# Designing a minibinder against GreA

The target is transcription elongation factor GreA from Pseudomonadota, possibly a single domain of it: MIDVTKMPNNGRVIFGATVTVLNLDSDEEQTYRIVGDDEADFKQNLISVNSPIARGLIGKEEDDVVVIKTPGGEVEFEVIKVEYL

The starting design is a 92-residue minibinder: SPLPEFEVRVQREAFRRGIEYAKENGIDDEDLRFVVFKVAGRVARKNGVRLDNKLYKAVKRAQEKFPPDMTAEEKYAAIEAAFERELEAQQQ

Co-folded model of the target and the binder:
């Protein structure tokens, strides 16, 4: 298990990262922490690494503009900030 | 309120850098706006400026209206015009 607090932050989204995104269609910002399935809690913005949003964000870096396909349709995000908290 | 002159200059230059990158790499497909704004975002952030999302939306709308037979150069010009028109509106 990766302890992100011990890793240098190079702006890349990895398991355990806290990621702020801007939804480019709605202008809403949201912050997620990427966690394992058993730790997921959407009400606390803890999303599973296996979720569509997290899978689309893993490997991306700050300033990336990404398209993520969800059951509700496509969502375009900009990665605003990546933190290892 | 109107954008500070510095932020306007930074956003304009950042977008030009994004367009230059797209031209150098032959990018004129549906990824055009994503590549341009990734580069522009990085350039602007290095100068302490964040691109206004209205600029992204203006470019997206322009790209969605591309006729199927547009040349790459016409595509670059169209999104440059959309970006500049929106940026100038924000100076008001």
């Amino acid at each position: 298990m990766i302890d992100v607090t011990k890793m240098p932050n190079n702006g890349r989204v990895i398991f355990g990262a806290t990621v702020t995104v801007l939804n480019l269609d709605s202008d809403e910002e949201q912050t997620y922490r990427i966690v394992g399935d058993d730790e997921a809690d959407f009400k606390q913005n803890l999303i599973s690494v296996n979720s569509p949003i997290a899978r689309g964000l893993i490997g991306k870096e700050e300033d990336d503009v990404v398209v993520i396909k969800t059951p509700g349709g496509e969502v375009e995000f900009e990665v605003i900030k990546v933190e290892y908290l | 309120s109107p954008l500070p002159e510095f932020e306007v200059r930074v956003q304009r230059e950042a977008f030009r850098r994004g367009i230059e990158y797209a031209k150098e790499n032959g990018i004129d497909d549906e990824d055009l706006r994503f590549v341009v704004f990734k580069v522009a975002g990085r350039v602007a952030r290095k100068n302490g400026v964040r691109l206004d999302n209205k600029l992204y939306k203006a470019v997206k709308r322009a790209q969605e209206k591309f006729p199927p037979d547009m040349t790459a150069e016409e595509k670059y010009a169209a999104i440059e015009a959309a970006f500049e028109r929106e940026l100038e509106a924000q100076q008001q």

The site on GreA consists of strand residues L22, N23, D27, E29, D63, D64, V65, V67, E76, E78 and I80, and loop residues L24, D25, E61 and E62. All structures and binding effects here are computed, not measured. Each round mutates the best design so far, beginning with one that has no reliable placement on the target.

## Round 1: N53E

Binder N53, in helix 3, has no assignable contacts yet. Making it glutamate is predicted to hurt binding. The variant also lacks a reliable placement, so contacts cannot explain the result, and we drop it.

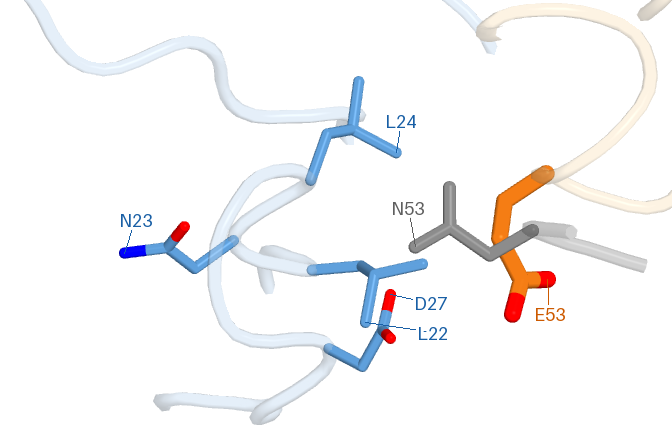
N53E near target L22, N23, L24 and D27, with the old side chain gray, the new one orange and target residues blue. Only one of the repeated predictions is pictured each time, with dashes for its possible hydrogen bonds; the text goes by what most predictions agree on, which may be fewer bonds.

## Round 2: R50N

Binder R50, a loop residue with no known partner, becomes neutral asparagine. The model suggests that affinity is lower than before. The binding geometry remains uncertain and offers no explanation. R50 stays.

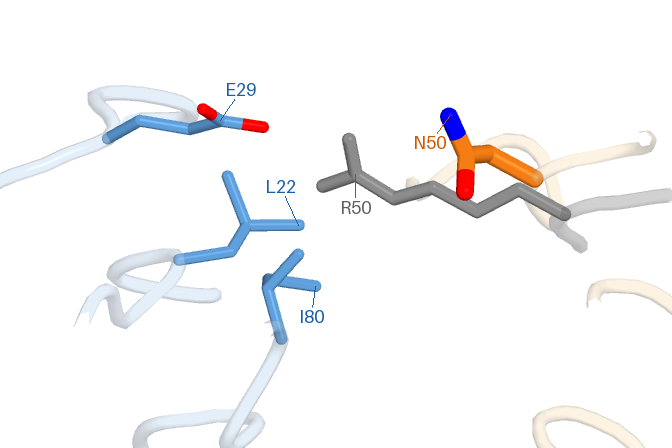
R50N near target L22, E29 and I80.

## Round 3: K57H

Histidine replaces binder K57 in helix 3, whose contacts are likewise unknown. Predicted affinity turns out lower. Histidine is shorter and mostly uncharged, but without a dependable complex we cannot tell which matters. K57 stays.

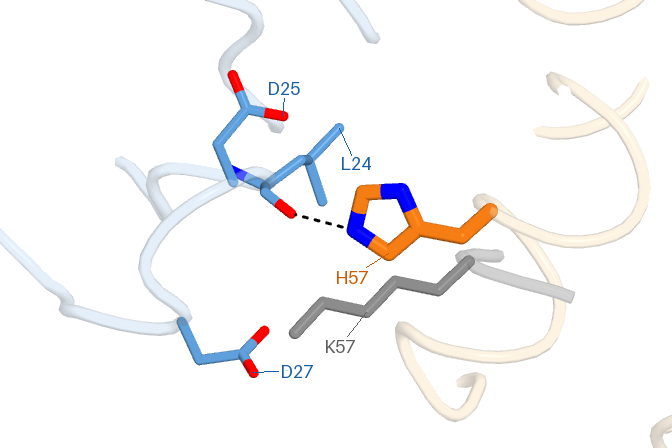
K57H near target L24, D25 and D27.

## Round 4: R33Q

Binder R33, in helix 2 and also without assignable contacts, becomes glutamine. Following this mutation, the modelled complex is less stable. The binder still finds no clear position, leaving the cause open, and we keep the starting design.

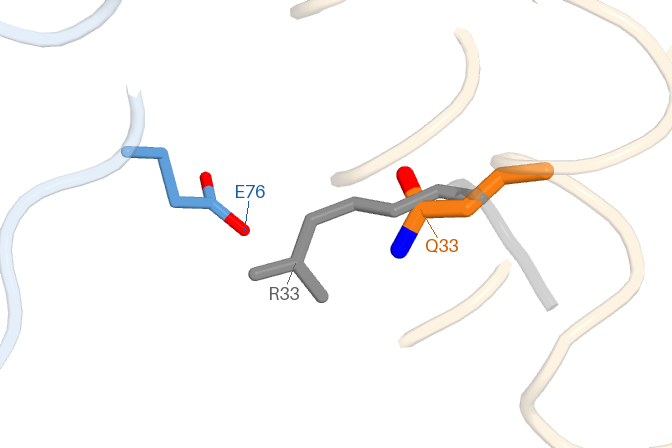
R33Q near target E76.

## Round 5: R9E and N53T

Binder R9 in helix 1 becomes glutamate, and N53 in helix 3 becomes threonine. Neither has established contacts. Together, the mutations are predicted to help binding, and both are carried forward.

The binder now has a defined position. Its T53 packs against target L22 and D27 and hydrogen-bonds to D27, while its E9 makes no lasting contact. Threonine's methyl and hydroxyl plausibly suit this mixed patch, where round 1's glutamate would have faced a like charge. Still, neither mutation is tested alone, so neither gets the credit.

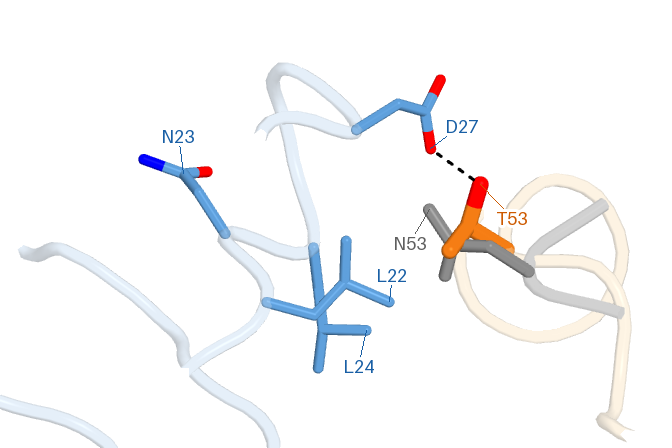
N53T near target L22, N23, L24 and D27.

## Round 6: K38F and K60E

Binder K38, in helix 2, forms salt bridges with target E61 and D64 and packs against D64. Binder K60, in helix 3, pairs with target D25 and E76 and packs against E76. They become phenylalanine and glutamate, respectively.

The model suggests that affinity is far lower than before, and the defined placement disappears. Losing positive charge opposite acidic residues is the likely cause, though this round cannot divide the blame. Both lysines stay.

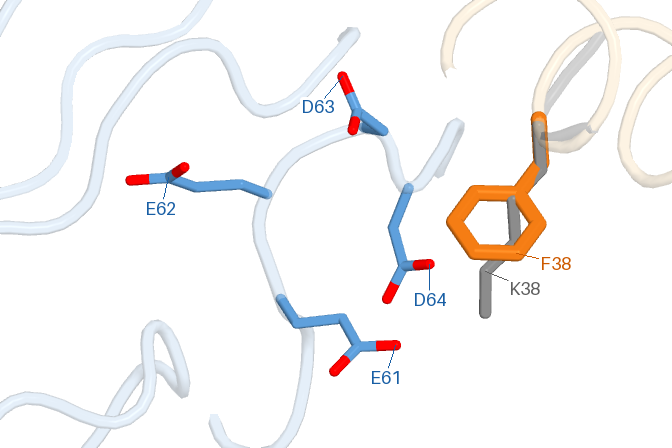
K38F, overlaid on the earlier design's pose, near target E61, E62, D63 and D64.

## Round 7: R45K

Binder R45, in helix 2, forms salt bridges with target D63 and E78. With lysine here, predicted affinity turns out higher, and the mutation is kept.

K45 holds on to D63 but gives up E78, while binder K38 gains packing against target E61 and D63. Perhaps the slimmer side chain lets helix 2 settle more closely. Losing a salt bridge need not mean a poorer design.

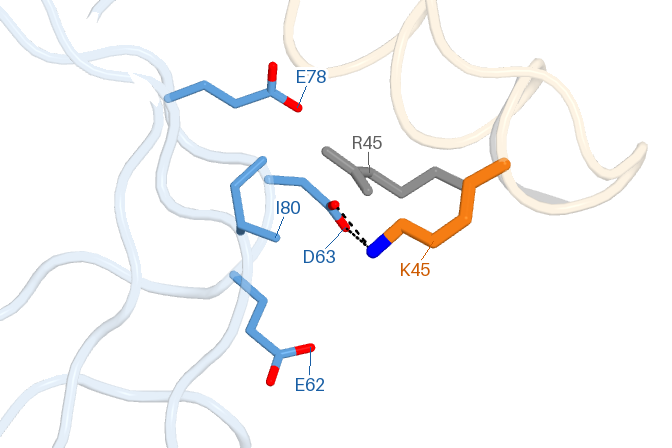
R45K near target E62, D63, E78 and I80.

## Round 8: F34E and R42N

Both mutations lie in binder helix 2. F34 packs against target V65 and V67, while R42 pairs with target E61 and D63 and packs against D63. Following F34E and R42N, the modelled complex is much less stable.

The binder no longer docks reliably. Glutamate is a poor partner for nonpolar valines, and asparagine cannot form arginine's salt bridges. Either or both could be responsible, and we discard the pair.

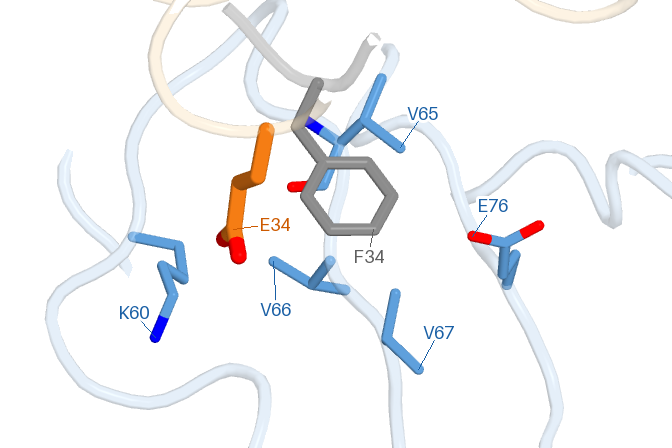
F34E near the target's K60, V65, V66, V67 and E76.

## Round 9: K60E

Binder K60, which pairs with target D25 and E76 and lies against E76, is now mutated alone. The change to glutamate is predicted to hurt binding severely, and no clear placement remains. Reversing the charge probably turns attraction into repulsion. K60 stays.

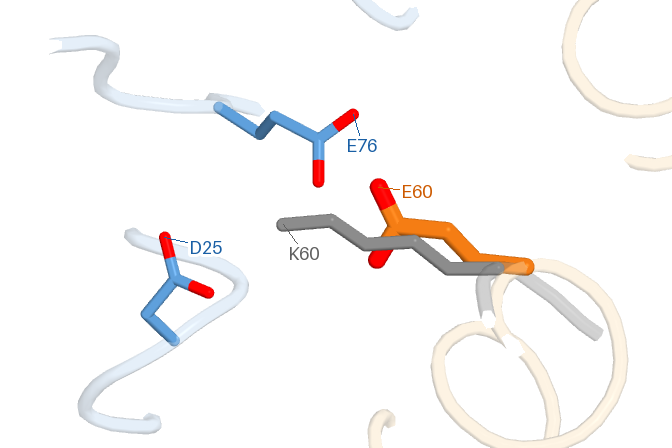
K60E near target D25 and E76.

## Round 10: K38F

Binder K38 now packs against target E61, D63 and D64, with salt bridges to E61 and D64. The model suggests that K38F alone leaves affinity far lower than before.

Again the docking becomes uncertain, probably because a bulky, neutral ring cannot complement this acidic cluster. Each mutation from round 6 is therefore damaging by itself. K38 stays.

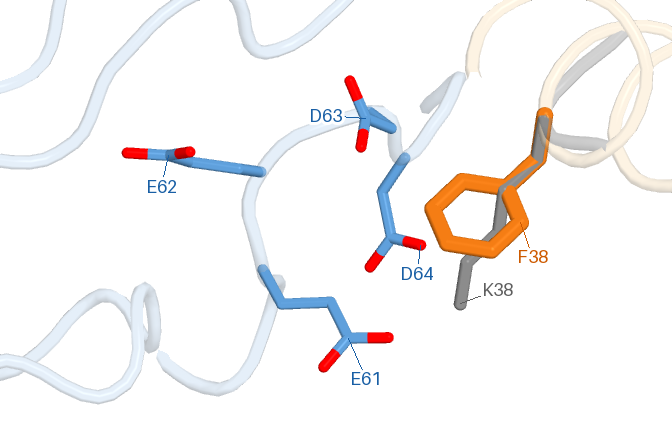
K38F, overlaid on the earlier design's pose, near target E61, E62, D63 and D64.

## Round 11: F34L

Binder F34, resting on target V65 and V67, becomes leucine. Predicted affinity turns out higher, and we carry L34 forward.

Leucine covers the same valines. Elsewhere, binder K38 stops packing against target E61, and binder K57 loses a salt bridge to target D27, so the contacts do not explain the gain. The smaller nonpolar side chain may simply fit better. An aromatic ring appears unnecessary.

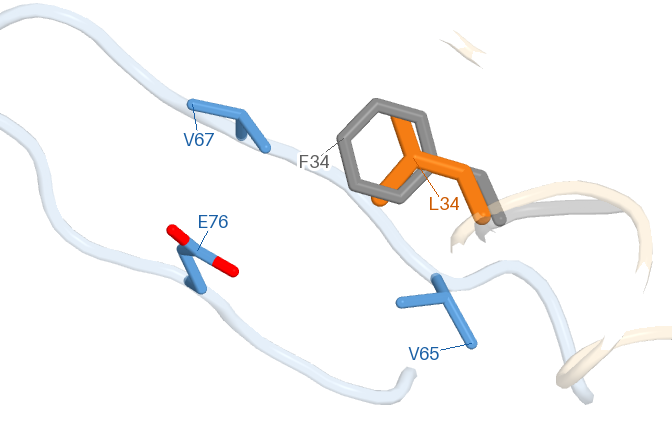
F34L near target V65, V67 and E76.

## Round 12: Y56H

Binder Y56, in helix 3, packs against target L24, V65 and E76 and hydrogen-bonds to E76. Following its replacement by histidine, the modelled complex is much less stable.

H56 touches only L24. The smaller, more polar ring probably lacks the reach to cover V65 and bond to E76 as tyrosine does. Y56 stays.

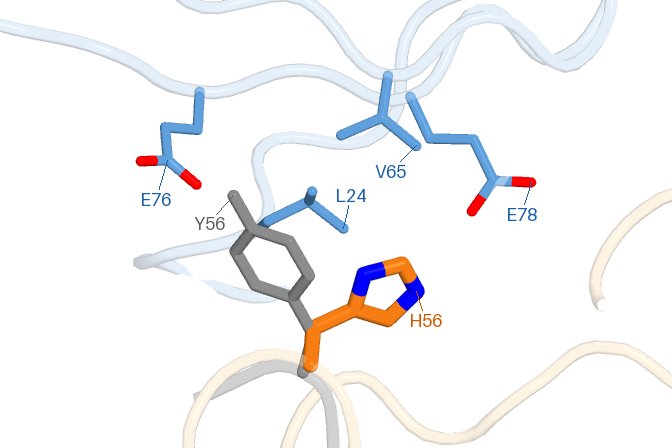
Y56H near target L24, V65, E76 and E78.

## Round 13: R33M

Binder R33 now has a known partner, target E76, with which it forms a salt bridge. Substituting methionine is predicted to hurt binding greatly, and the binder loses its settled position.

Methionine is long and flexible but neutral, like round 4's glutamine. The missing charge is a plausible explanation for both results. R33 stays.

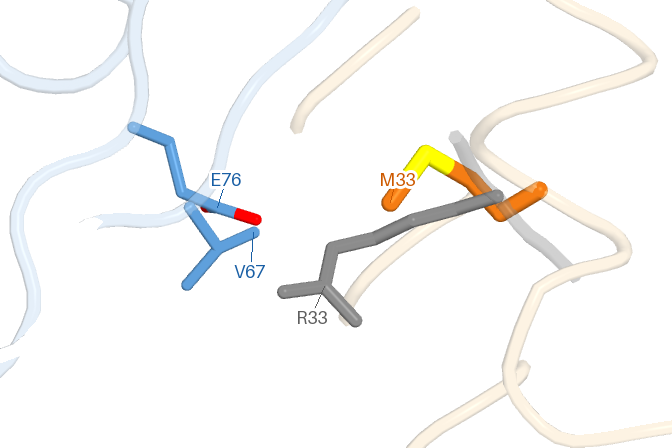
R33M near target V67 and E76.

## Round 14: D52N

Binder D52 sits in the loop before helix 3 and has no persistent target contact. The model suggests that asparagine leaves affinity higher than before, and the mutation is kept.

N52 makes no lasting contact either, but its neighbors shift. Binder R50 gains packing against target L22 and switches its salt bridge from target E29 to D27, and binder L51 gains packing against target L24. Meanwhile, binder R42 loses its bridge to target E61, and binder K57 stops packing against target D25. The benefit may come from a reshaped loop or from less negative charge near an acidic surface.

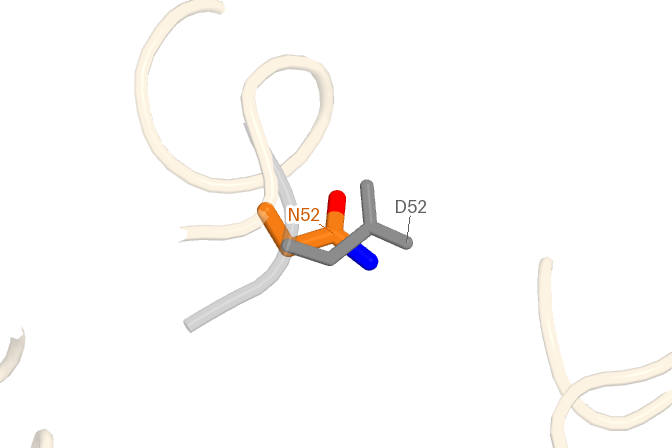
D52N, with no target residue close enough to be drawn.

## Round 15: R33F and G41A

In helix 2, binder R33 pairs with target E76, and binder G41 only grazes target E78. With phenylalanine and alanine in their places, predicted affinity turns out far lower.

No dependable placement survives. Losing R33's charge could be enough, as round 13 suggests, so we cannot judge alanine at position 41 separately. Both mutations are dropped.

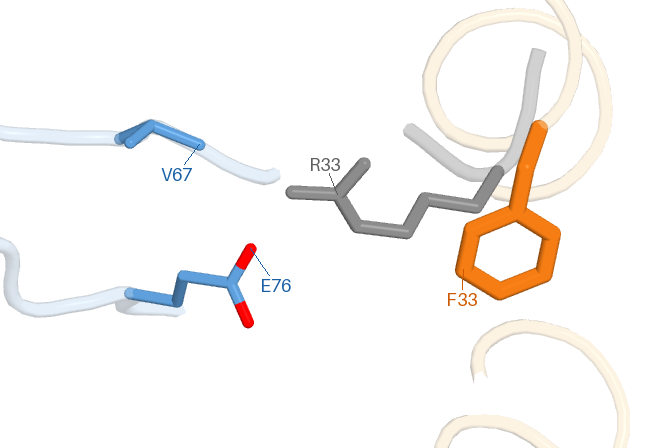
R33F near target V67 and E76.

## Round 16: L51I and K60R

Binder L51, in the loop, packs against target L24 and E78. Binder K60 packs against target E76 and forms a salt bridge with it. Following L51I and K60R, the modelled complex is much less stable, and we keep neither.

I51 has no steady contact, whereas R60 pairs with target D25 and E76. Binder Y56 leaves target V65 and moves its hydrogen bond from target E76 to E78, and binder R50 loses its bridge to target D27. New contacts from binder F37 to target V65 and binder K45 to target E62 do not compensate. Isoleucine's earlier branching or arginine's bulk may disturb the fit, but the two are not separated.

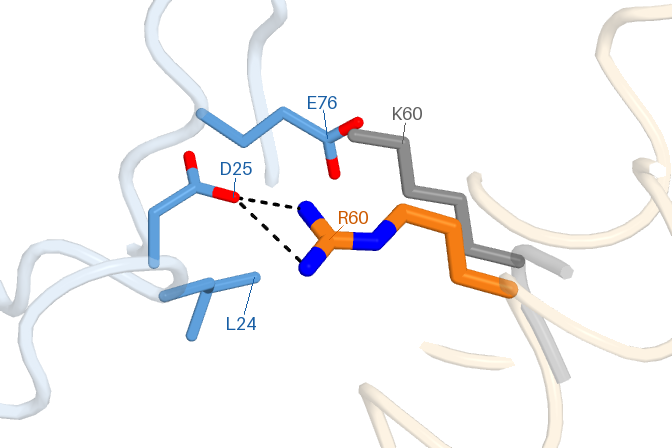
K60R near target L24, D25 and E76.

## What GreA wants from a binder

The best design overall comes from round 14 and carries R9E, F34L, R45K, D52N and N53T: SPLPEFEVEVQREAFRRGIEYAKENGIDDEDLRLVVFKVAGRVAKKNGVRLNTKLYKAVKRAQEKFPPDMTAEEKYAAIEAAFERELEAQQQ

Its predicted binding is far better than the starting design's, and its interface is modelled with confidence.

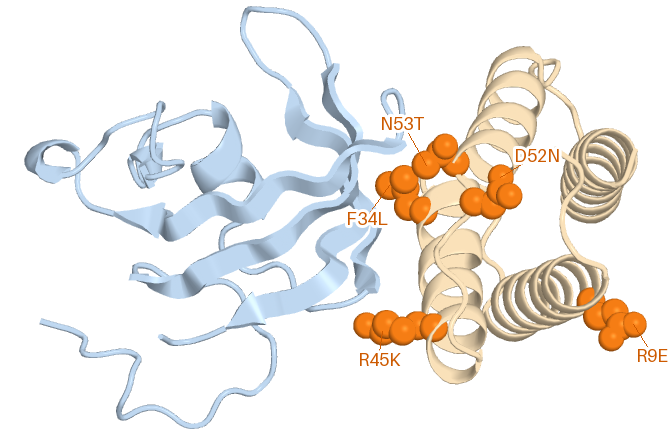
The whole final complex, with the target pale blue, the binder pale orange and side chains that differ from the start as orange spheres.

The predictions favor positive side chains facing the target's acidic residues. Binder R33 and K60 pair with target E76, binder K38 with target E61 and D64, binder R42 and K45 with target D63, and binder R50 with target D27. Lysine is preferred to arginine at binder position 45. Binder K57 hydrogen-bonds to the backbone of target D25.

They also favor well-fitted packing between these charges. Binder L34 covers target V65 and V67, and binder L51 lies against target L24 and E78. Binder T53 and Y56 combine packing around target L24 with hydrogen bonds to target D27 and E76, respectively. Just off the interface, neutral asparagine is preferred to aspartate at binder position 52.

The computed results argue against removing the binder's positive charge at 33, 38, 50 or 57, placing glutamate at 53 or 60, and shrinking Y56 to histidine. Even conservative swaps need checking, since L51I with K60R preserves charge and hydrophobic character yet is predicted to bind far worse.